# Reshaping a minibinder against a ChlI/MoxR AAA lid domain-containing protein

The target was a ChlI/MoxR AAA lid domain-containing protein from Bacteroidota.

Target sequence: MNDLTIEEEQRILRANMSVDGLPTPTAVVTKKQILEARNLVREIYLDEKVEKYIIDLVFATRSPENVGLGHLTELISFGASPRASIGLGLAAKAHAFMDHRGYVTPEDVRAVAMDVMRHRVGLTFEAEAENITQEQIVTEIMDSVIVP

Starting binder sequence: QSAEELLNSPEAKEIFLVIDRLKRKAEEHGLEAEVISWFAFGPDPESGMTEDEKLEELNRFLNSDQ

Co-folded model of the target and the binder:
């Protein structure tokens, strides 16, 4: 154990050196672990009732009168596209995953909805003149769409 | 395999040690949404950052004791 060959010393030296002569830091998270984590996220269960909730949230940005928010029609220039539903579903699964759950809850959807949706809703000139924000619109929609 | 069975595997438990640390650090810095977005969608295309570059940034963040 006390006698090292030249080859063994070279291996020890290389294992402890970076390109700049500094020790290579130990990765806290590896690329393999990230790819496996994303595969696990895709496997997270999204129940039909929660899926419908996601769709209803996104559709309400396009047709707010359907949830009793007809006054928003003059404030929304364009609603969130169907791609927002896909994004919301995936973000909700990521949220559930980080909470160690294999299924999405309505609370996961609500936790991510503002961040996913706020920039996917367009404001009219009337909304801007009244200092109404996308966040206010998304909040009203979240308060009005039935939570399963 | 159900998602619950996969999440309870020994391999998943090792991943969660890292994810829990990332989650705590993100909460301390108000970066929860950014971490969720990265897991859901990958690196922001507007950043110009590759997956490997983002992973390096993440590891520097996780090694930070600040």
């Amino acid at each position: 154990m006390n006698d090292l060959t030249i080859e063994e010393e070279q291996r020890i030296l290389r294992a402890n050196m970076s390109v700049d002569g500094l020790p290579t830091p130990t990765a806290v998270v590896t690329k393999k672990q990230i790819l496996e984590a994303r595969n696990l996220v895709r496997e997270i269960y999204l129940d039909e009732k929660v899926e419908k909730y996601i769709i209803d949230l996104v559709f309400a940005t396009r047709s707010p009168e359907n949830v009793g928010l007809g006054h928003l029609t003059e404030l929304i220039s364009f609603g969130a596209s169907p791609r927002a539903s896909i994004g919301l579903g995936l973000a909700a699964k990521a949220h559930a995953f980080m909470d160690h759950r294999g299924y999405v809850t309505p609370e996961d959807v609500r936790a991510v909805a503002m961040d996913v949706m706020r920039h996917r809703v367009g404001l009219t000139f009337e909304a801007e003149a009244e200092n109404i924000t996308q966040e206010q619109i998304v909040t009203e929609i979240m308060d009005s769409v039935i939570v399963p | 395999q159900s998602a619950e069975e996969l999440l309870n595997s020994p391999e998943a438990k090792e991943i969660f040690l890292v994810i829990d640390r990332l989650k705590r650090k993100a909460e301390e810095h108000g970066l929860e949404a950014e971490v969720i977005s990265w897991f859901a969608f990958g690196p922001d295309p507007e950043s110009g950052m590759t997956e490997d570059e983002k992973l390096e940034e993440l590891n520097r963040f996780l090694n930070s004791d600040q």

Every structure and every change in binding described here was predicted by computation, and none was measured.

## Helices 2 and 3 and the following loop

The first variant, F16H/W38D/F41N, was predicted to be a worse binder than the starting design. Binder Phe16 had rested against the target's Phe97 and His100, whereas histidine only grazed His100. Aspartate gave up the contact between binder Trp38 and target Ile34. Binder Asn41 hydrogen-bonded to the backbone of target Gly87 but left Leu90 and Ala91, and the pose shifted. Exchanging three aromatic side chains for smaller, polar ones probably sacrificed too much nonpolar contact.

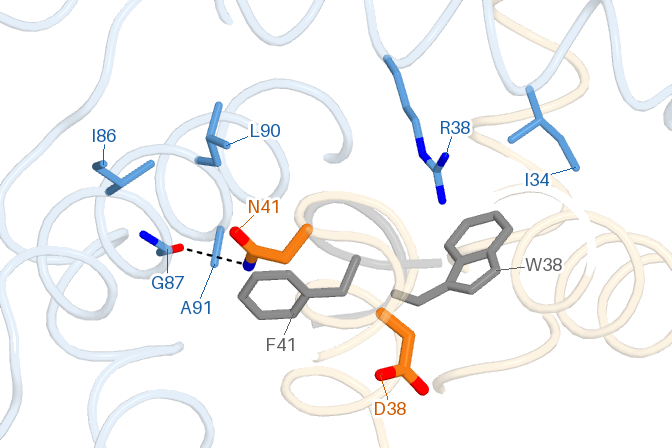
F41N and W38D near target Ile34, Arg38, Gly87 and Leu90, with old side chains in gray, new ones in orange and target residues in blue. In every panel, a dashed line is a polar contact in that particular model; the description keeps to bonds found in a majority of the models.

With I15L/G42E/K54I engineered in, the binder was predicted to be a tighter partner. Binder Leu15 settled against the target's Gln33, Glu36 and Ala37, which isoleucine had only skimmed, perhaps because leucine branches farther from the backbone. Binder Glu42 formed a salt bridge with target Arg42, while binder Ile54 just reached target Arg38. No single substitution could be credited, and all three were carried forward in the running best.

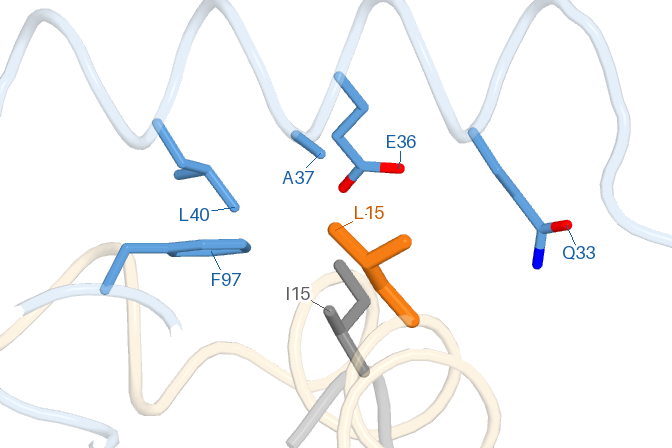
I15L beside target Gln33, Glu36, Ala37, Leu40 and Phe97.

## Helix 2 and the end of helix 4

The computed effect of A12L/F16V/N63H was unfavorable for binding. Binder Leu12 gained contact with target Leu40, but the small valine replacing Phe16 no longer reached target Phe97. Binder Asn63 had hydrogen-bonded to the backbone of target Thr26, and histidine lay against target Val28 instead. Either loss may have outweighed the added packing.

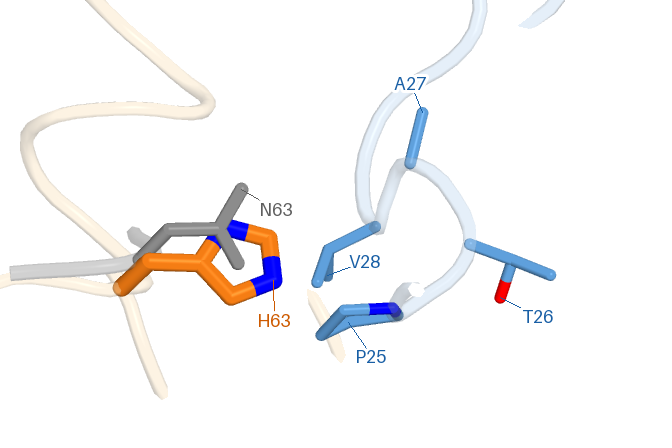
N63H beside target Pro25, Thr26, Ala27 and Val28.

When the binder took on V18L/N63F, its modelled engagement with the target was impaired. Binder Leu18 made firmer contact with target Val29, and binder Phe63 met target Val28. Phenylalanine, however, could not reproduce asparagine's hydrogen bond to target Thr26, and the binder's backbone hydrogen bonds to target Arg38 also disappeared. Extra hydrophobic contact was apparently not enough in itself.

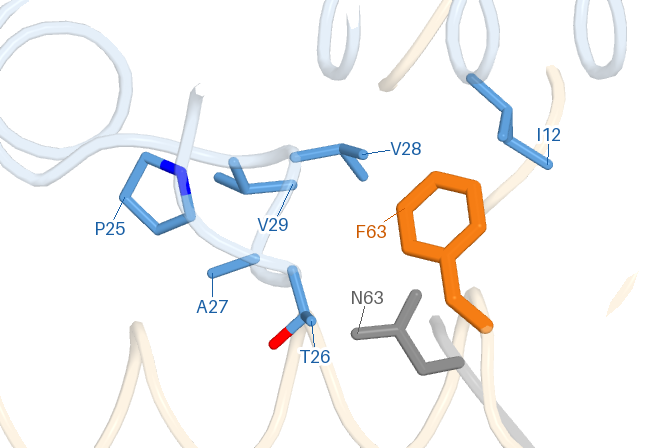
N63F with target Ile12 and the stretch from Pro25 to Val29.

Against this target, D20E/L58M was predicted to be favorable. Binder Leu58 had contacted target Ile34, and the longer, flexible methionine spanned both Ile34 and Val29. Binder Glu20 lost the hydrogen bond that aspartate had made to target His100, while binder Lys23 gained one to the backbone of target Met98. Methionine's reach was a plausible explanation, though it was never tested alone. Both substitutions joined the running best.

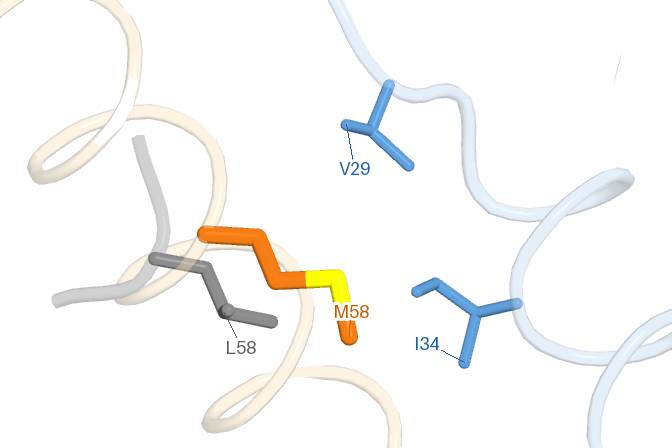
L58M beside target Val29 and Ile34.

## Around the target's Phe97

In the predictions, the A3V/F16M variant looked like a worse binder than the running best. Binder Val3 kept alanine's contacts with target Glu43 and Gly102 and added Ile44. Binder Met16 lay against target Phe97 and His100, as phenylalanine had. Binder Leu7 did lose a backbone hydrogen bond to target His100, but the contacts offered no clear explanation.

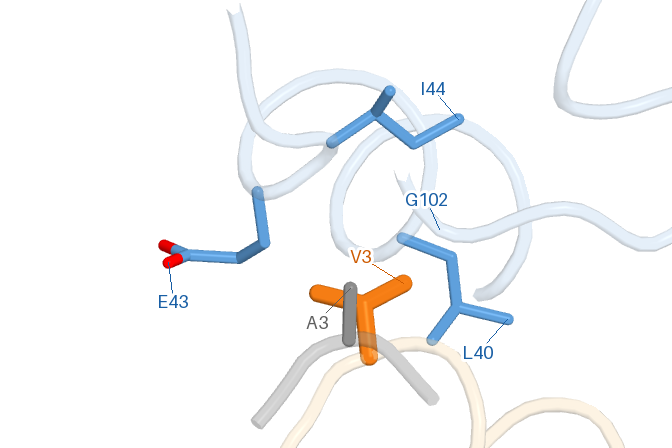
A3V among target Leu40, Glu43, Ile44 and Gly102.

I19M/P43L was predicted to make a far worse binder. Binder Ile19 had sat against target Phe97 and Met98, and binder Pro43 had lightly brushed target Leu90. The variant could not be placed reliably on the target, so its contacts were unknown. Methionine may have fitted poorly where a branched residue had been, or the loop may have needed proline's rigidity.

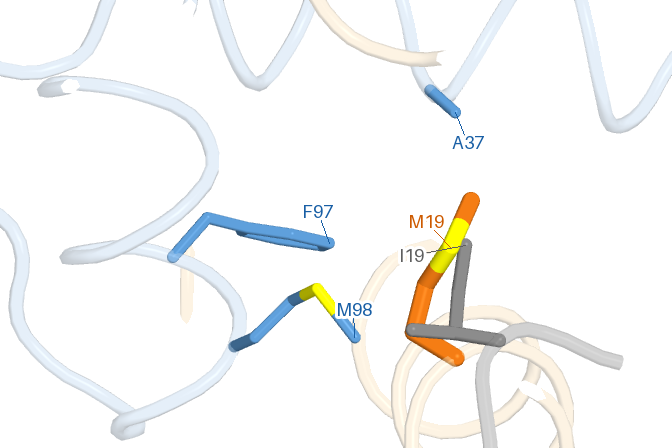
I19M with target Ala37, Phe97 and Met98.

## The binder's loop and the face of helix 4

Engineering in F16M/D44G/N59R gave what was expected to be a much looser partner. Binder Met16 retained its target neighbors, Phe97 and His100, but glycine erased the salt bridge between binder Asp44 and target Arg83. Binder Asn59 had hydrogen-bonded to the backbone of target Val28 and Val29, a task well suited to a short amide. The much longer arginine found no stable contact, and the pose moved. Either polar loss could have been costly.

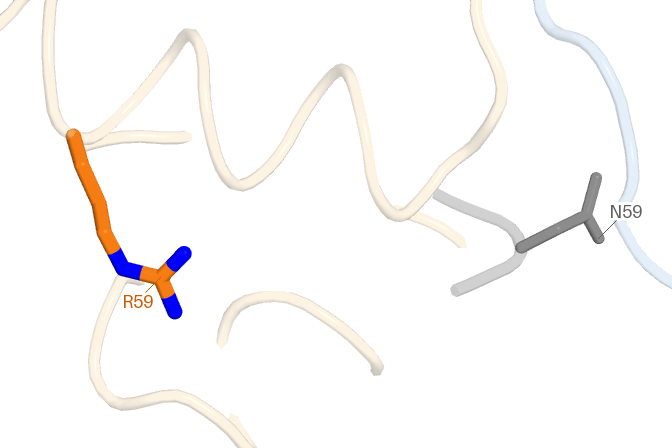
N59R, with the old binder laid onto the new pose and no target residue close enough to be drawn.

The predicted effect of K23Y/F41W was strongly unfavorable for binding. Binder Phe41 had by now nestled among the target's Ile34, Ala37, Arg38 and Val41. Tryptophan kept only Arg38, suggesting that its larger ring did not fit there. Binder Tyr23 still lay against target Met98 but lacked lysine's hydrogen bond to its backbone, and the salt bridge to target Arg83 was also lost.

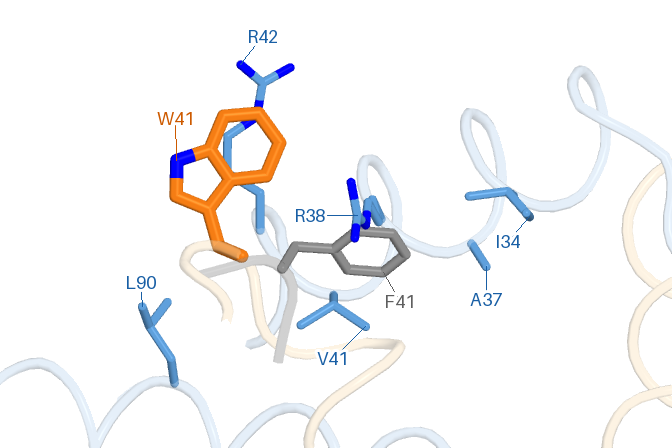
F41W near target Ile34, Ala37, Arg38 and Val41.

Once the binder took on F16L/A33V/L55Q, its computed engagement was severely impaired. Binder Leu55 had covered the target's Val29, Thr30, Lys31 and Ile34, whereas polar glutamine made only glancing contact with Lys31. Binder Leu16 held target Phe97 but released His100, and binder Val33 stayed against target Asp115. The pose shifted, with the loss of leucine's hydrophobic packing on helix 4 a likely contributor.

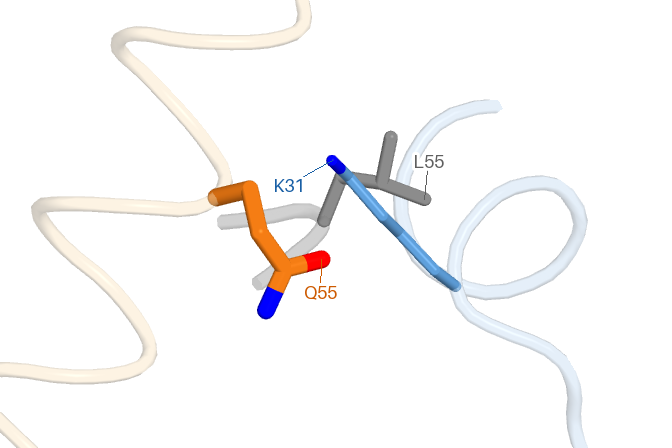
L55Q near target Lys31, with the old binder laid onto the new pose.

## Helix 1 and the wider interface

For binding to the target, L7V/F39G/N59S was predicted to be highly unfavorable. No dependable pose emerged, leaving only the old contacts as clues. Binder Leu7 had touched target Leu40, Phe97 and Arg101, and binder Phe39 had lain among target Ala37, Ala94, Phe97 and Met98. Binder Asn59 had held the target's backbone. Each substitution shortened or removed an engaged side chain, and glycine may also have destabilized helix 3.

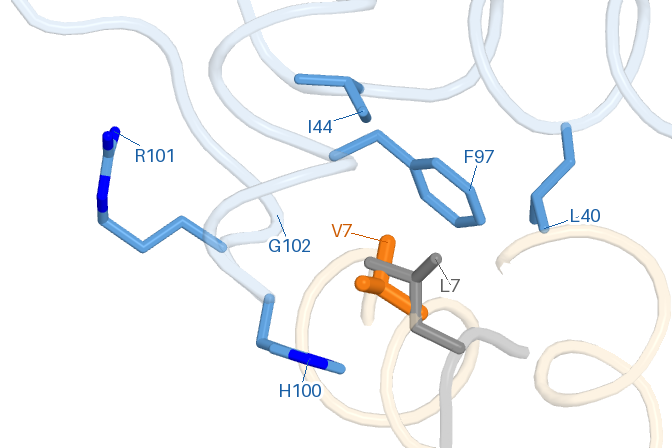
L7V with target Leu40, Ile44, Phe97 and Arg101.

The A3P/E4R/K23Y variant looked, as modelled, like a far worse binder than the running best. Binder Pro3 lost alanine's contact with target Glu43. Binder Glu4 had hydrogen-bonded to the backbone of target Gly102, and the oppositely charged arginine made no lasting contact. Binder Tyr23 again lacked the hydrogen bond to target Met98. These changes suggested that bonds to the target's backbone helped secure this edge of the interface.

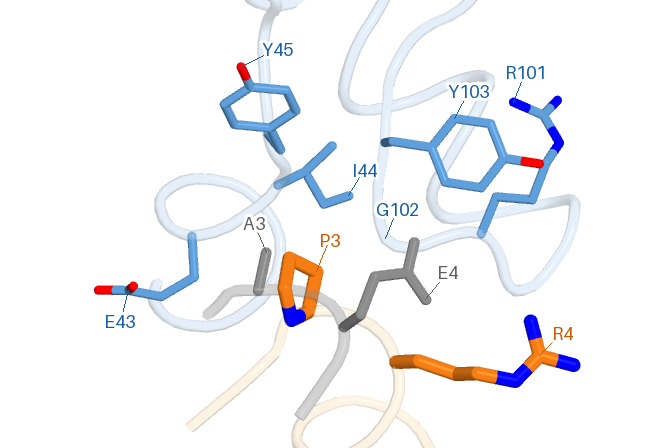
A3P and E4R near target Glu43, Ile44, Gly102 and Tyr103.

L7V/V18I/N59D was computed to give a much worse binder. The shorter binder Val7 contacted target His100 but no longer reached Leu40 or Phe97. Binder Ile18 gained packing against target Val29, while binder Asp59 lost the hydrogen bonds to the backbone of target Val28 and Val29. Aspartate resembles asparagine in shape but cannot donate a hydrogen bond when charged, which may have mattered here.

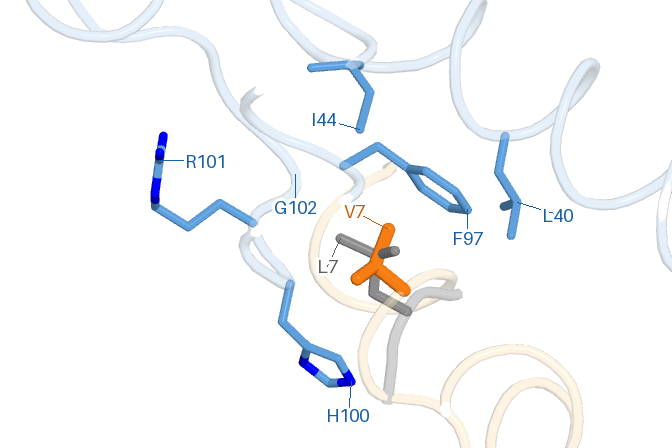
L7V beside target Leu40, Phe97, His100 and Gly102.

## Around the target's Arg38

With E14R/F16W/E51Q built in, the binder was predicted to be a looser partner. Binder Arg14 stayed at the fringe of target Gln33, and binder Trp16 kept target Phe97 and His100. Neutral Gln51 reduced the binder's salt bridge with target Arg38 to a hydrogen bond and left target Ile34 and Leu35 for Lys31. The missing charge pair may have hurt, as may binder Leu7's separation from target Leu40 and Arg101.

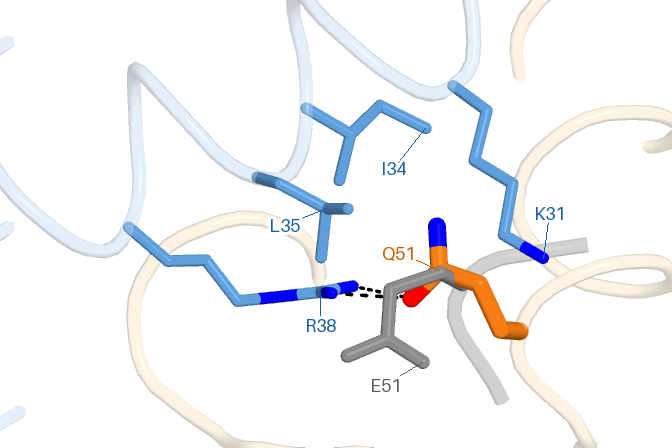
E51Q near target Lys31, Ile34, Leu35 and Arg38, with the old binder laid onto the new pose.

The modelled effect of A3Y/F39L/E51W was very unfavorable for binding. Binder Tyr3 spread over target Phe97 and the loop from His100 to Gly102, while binder Leu7 lost target Leu40 and Phe97. Binder Leu39 missed target Ala37 and Ala94, which phenylalanine had reached, and binder Trp51 offered broad packing but no salt bridge to target Arg38. The pose changed, so the bulky newcomers may have made their contacts by displacing better ones.

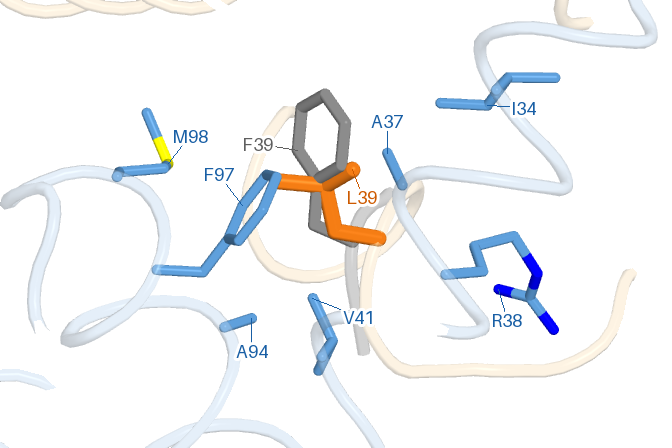
F39L among target Ala37, Arg38, Ala94, Phe97 and Met98.

## Helices 1 and 2 near the target's Leu40

When the binder took on L6R/L7I/I19V, its predicted engagement was enhanced. Binder Arg6 preserved leucine's contact with target Leu40 and formed a salt bridge with Glu43, a pairing suited to arginine's nonpolar stem and charged tip. Binder Ile7 kept target Leu40 and Phe97 and also reached Ile44. Binder Val19, though smaller than isoleucine, retained target Phe97 and Met98. Their separate contributions were unresolved, and all three entered the running best.

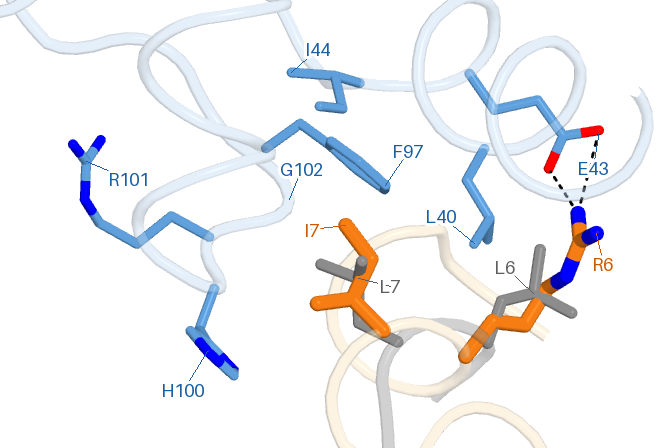
L7I and L6R with target Leu40, Glu43, Ile44, Phe97 and His100.

Against the target, A12N/F16M had no appreciable predicted effect, and the running best was kept. Binder Asn12 remained peripheral, near target Glu36 and Leu40, and binder Met16 again preserved the contacts with target Phe97 and His100. An aromatic ring therefore seemed dispensable at that position, at least in this background.

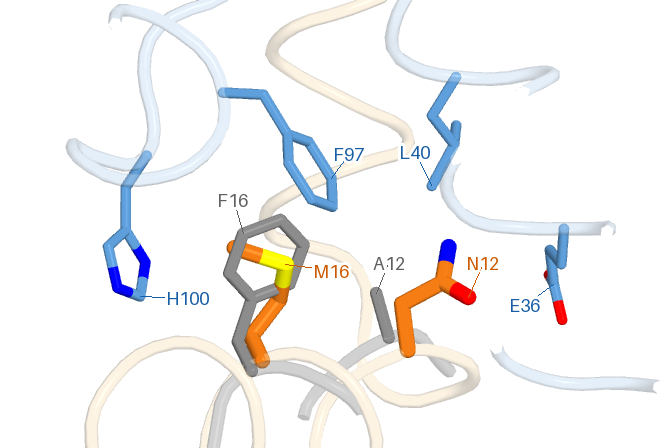
F16M and A12N near target Glu36, Leu40, Phe97 and His100, with the old binder laid onto the new pose.

## Along the target from Val28 to Ala37

By computation, the E4R/E14N/L15Q variant looked like a far worse binder than the running best. Binder Arg4 again forfeited the hydrogen bond to target Gly102, while binder Asn14 remained marginal. Binder Gln15 hydrogen-bonded to target Glu36 but gave up leucine's packing against Ala37 and Phe97. The new polar contact apparently could not offset the combined losses.

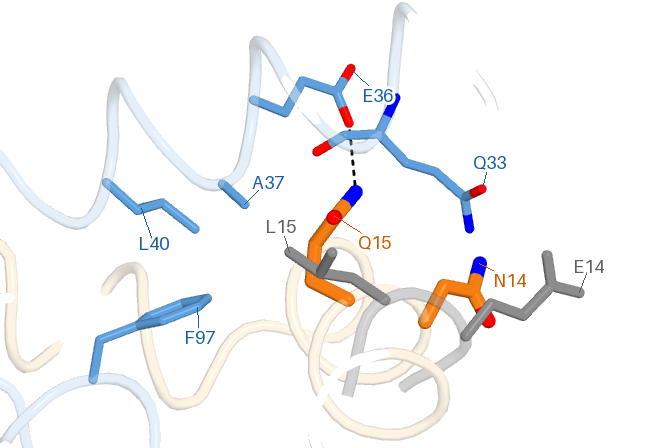
L15Q and E14N near target Gln33, Glu36, Ala37 and Phe97.

D44G/E56A/N59E was predicted to yield a much worse binder. Glycine once more removed the salt bridge to target Arg83, and binder Phe41, in the same loop, slipped away from target Ile34 and Ala37. Binder Glu56 had no stable contact to lose. Binder Glu59 bonded to the backbone of target Lys31 in place of Val29, probably a poor exchange, although its effect could not be separated from that of the loop change.

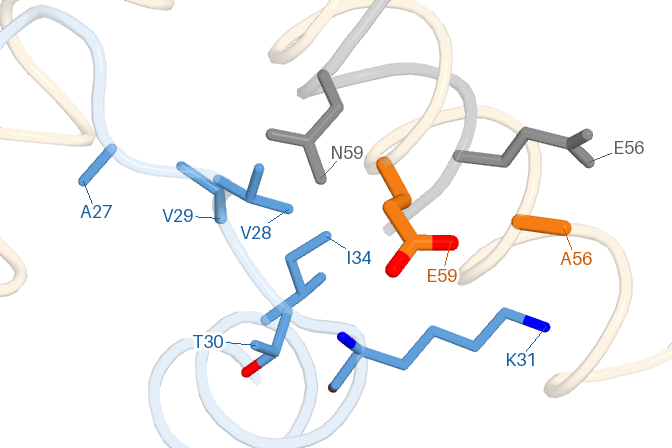
N59E and E56A near target Val28, Val29, Thr30 and Lys31.

## The interface as a whole

The best design overall carried L6R/L7I/I15L/I19V/D20E/G42E/K54I/L58M and was predicted to bind far better than the starting design. In its confidently modelled interface, binder Glu20 hydrogen-bonded to target His100, while the earlier salt bridge from binder Glu42 was no longer evident.

Final binder sequence: QSAEERINSPEAKELFLVVERLKRKAEEHGLEAEVISWFAFEPDPESGMTEDEILEEMNRFLNSDQ

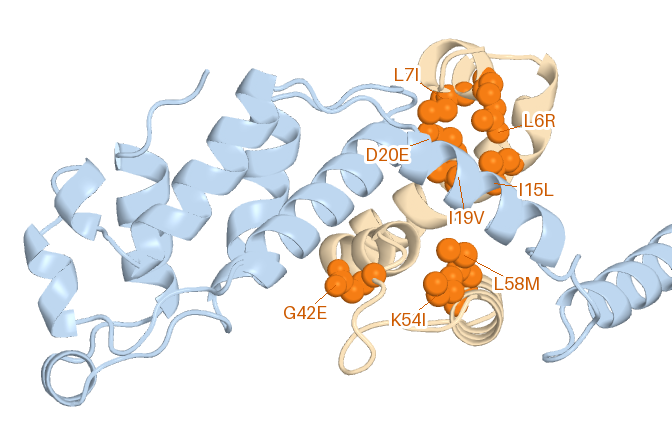
The whole final complex, with the target in pale blue, the binder in pale orange and side chains that differ from the start as orange spheres.

Because substitutions always came in groups, the preferences at individual positions were inferences. The predictions favored a hydrophobic center built from side chains of well-matched size. The binder's Ile7, Leu15, Phe16, Val19 and Phe39 surrounded target Phe97, with methionine apparently tolerated at binder position 16. The binder's Phe41, Leu55 and Met58 gathered around target Ile34, and the latter two also covered target Val29.

Around that center, the predictions favored complementary charges: binder Arg6 with target Glu43, binder Lys23 with target Asp99, and the binder's Asp44, Glu51 and Asp52 with the target's Arg83, Arg38 and Lys31, respectively. They also favored keeping the binder's Glu4, Lys23 and Asn59, which hydrogen-bonded to the target's backbone. Every variant that replaced one of those three was predicted to bind far worse.

The changes to avoid, according to the predictions, were polar residues at binder positions 15, 41 and 55, smaller side chains at 7 and 39, tryptophan at 41, and loss of the negative charge at 44 or 51. Added bulk was generally disfavored when it came at the expense of established packing or a salt bridge.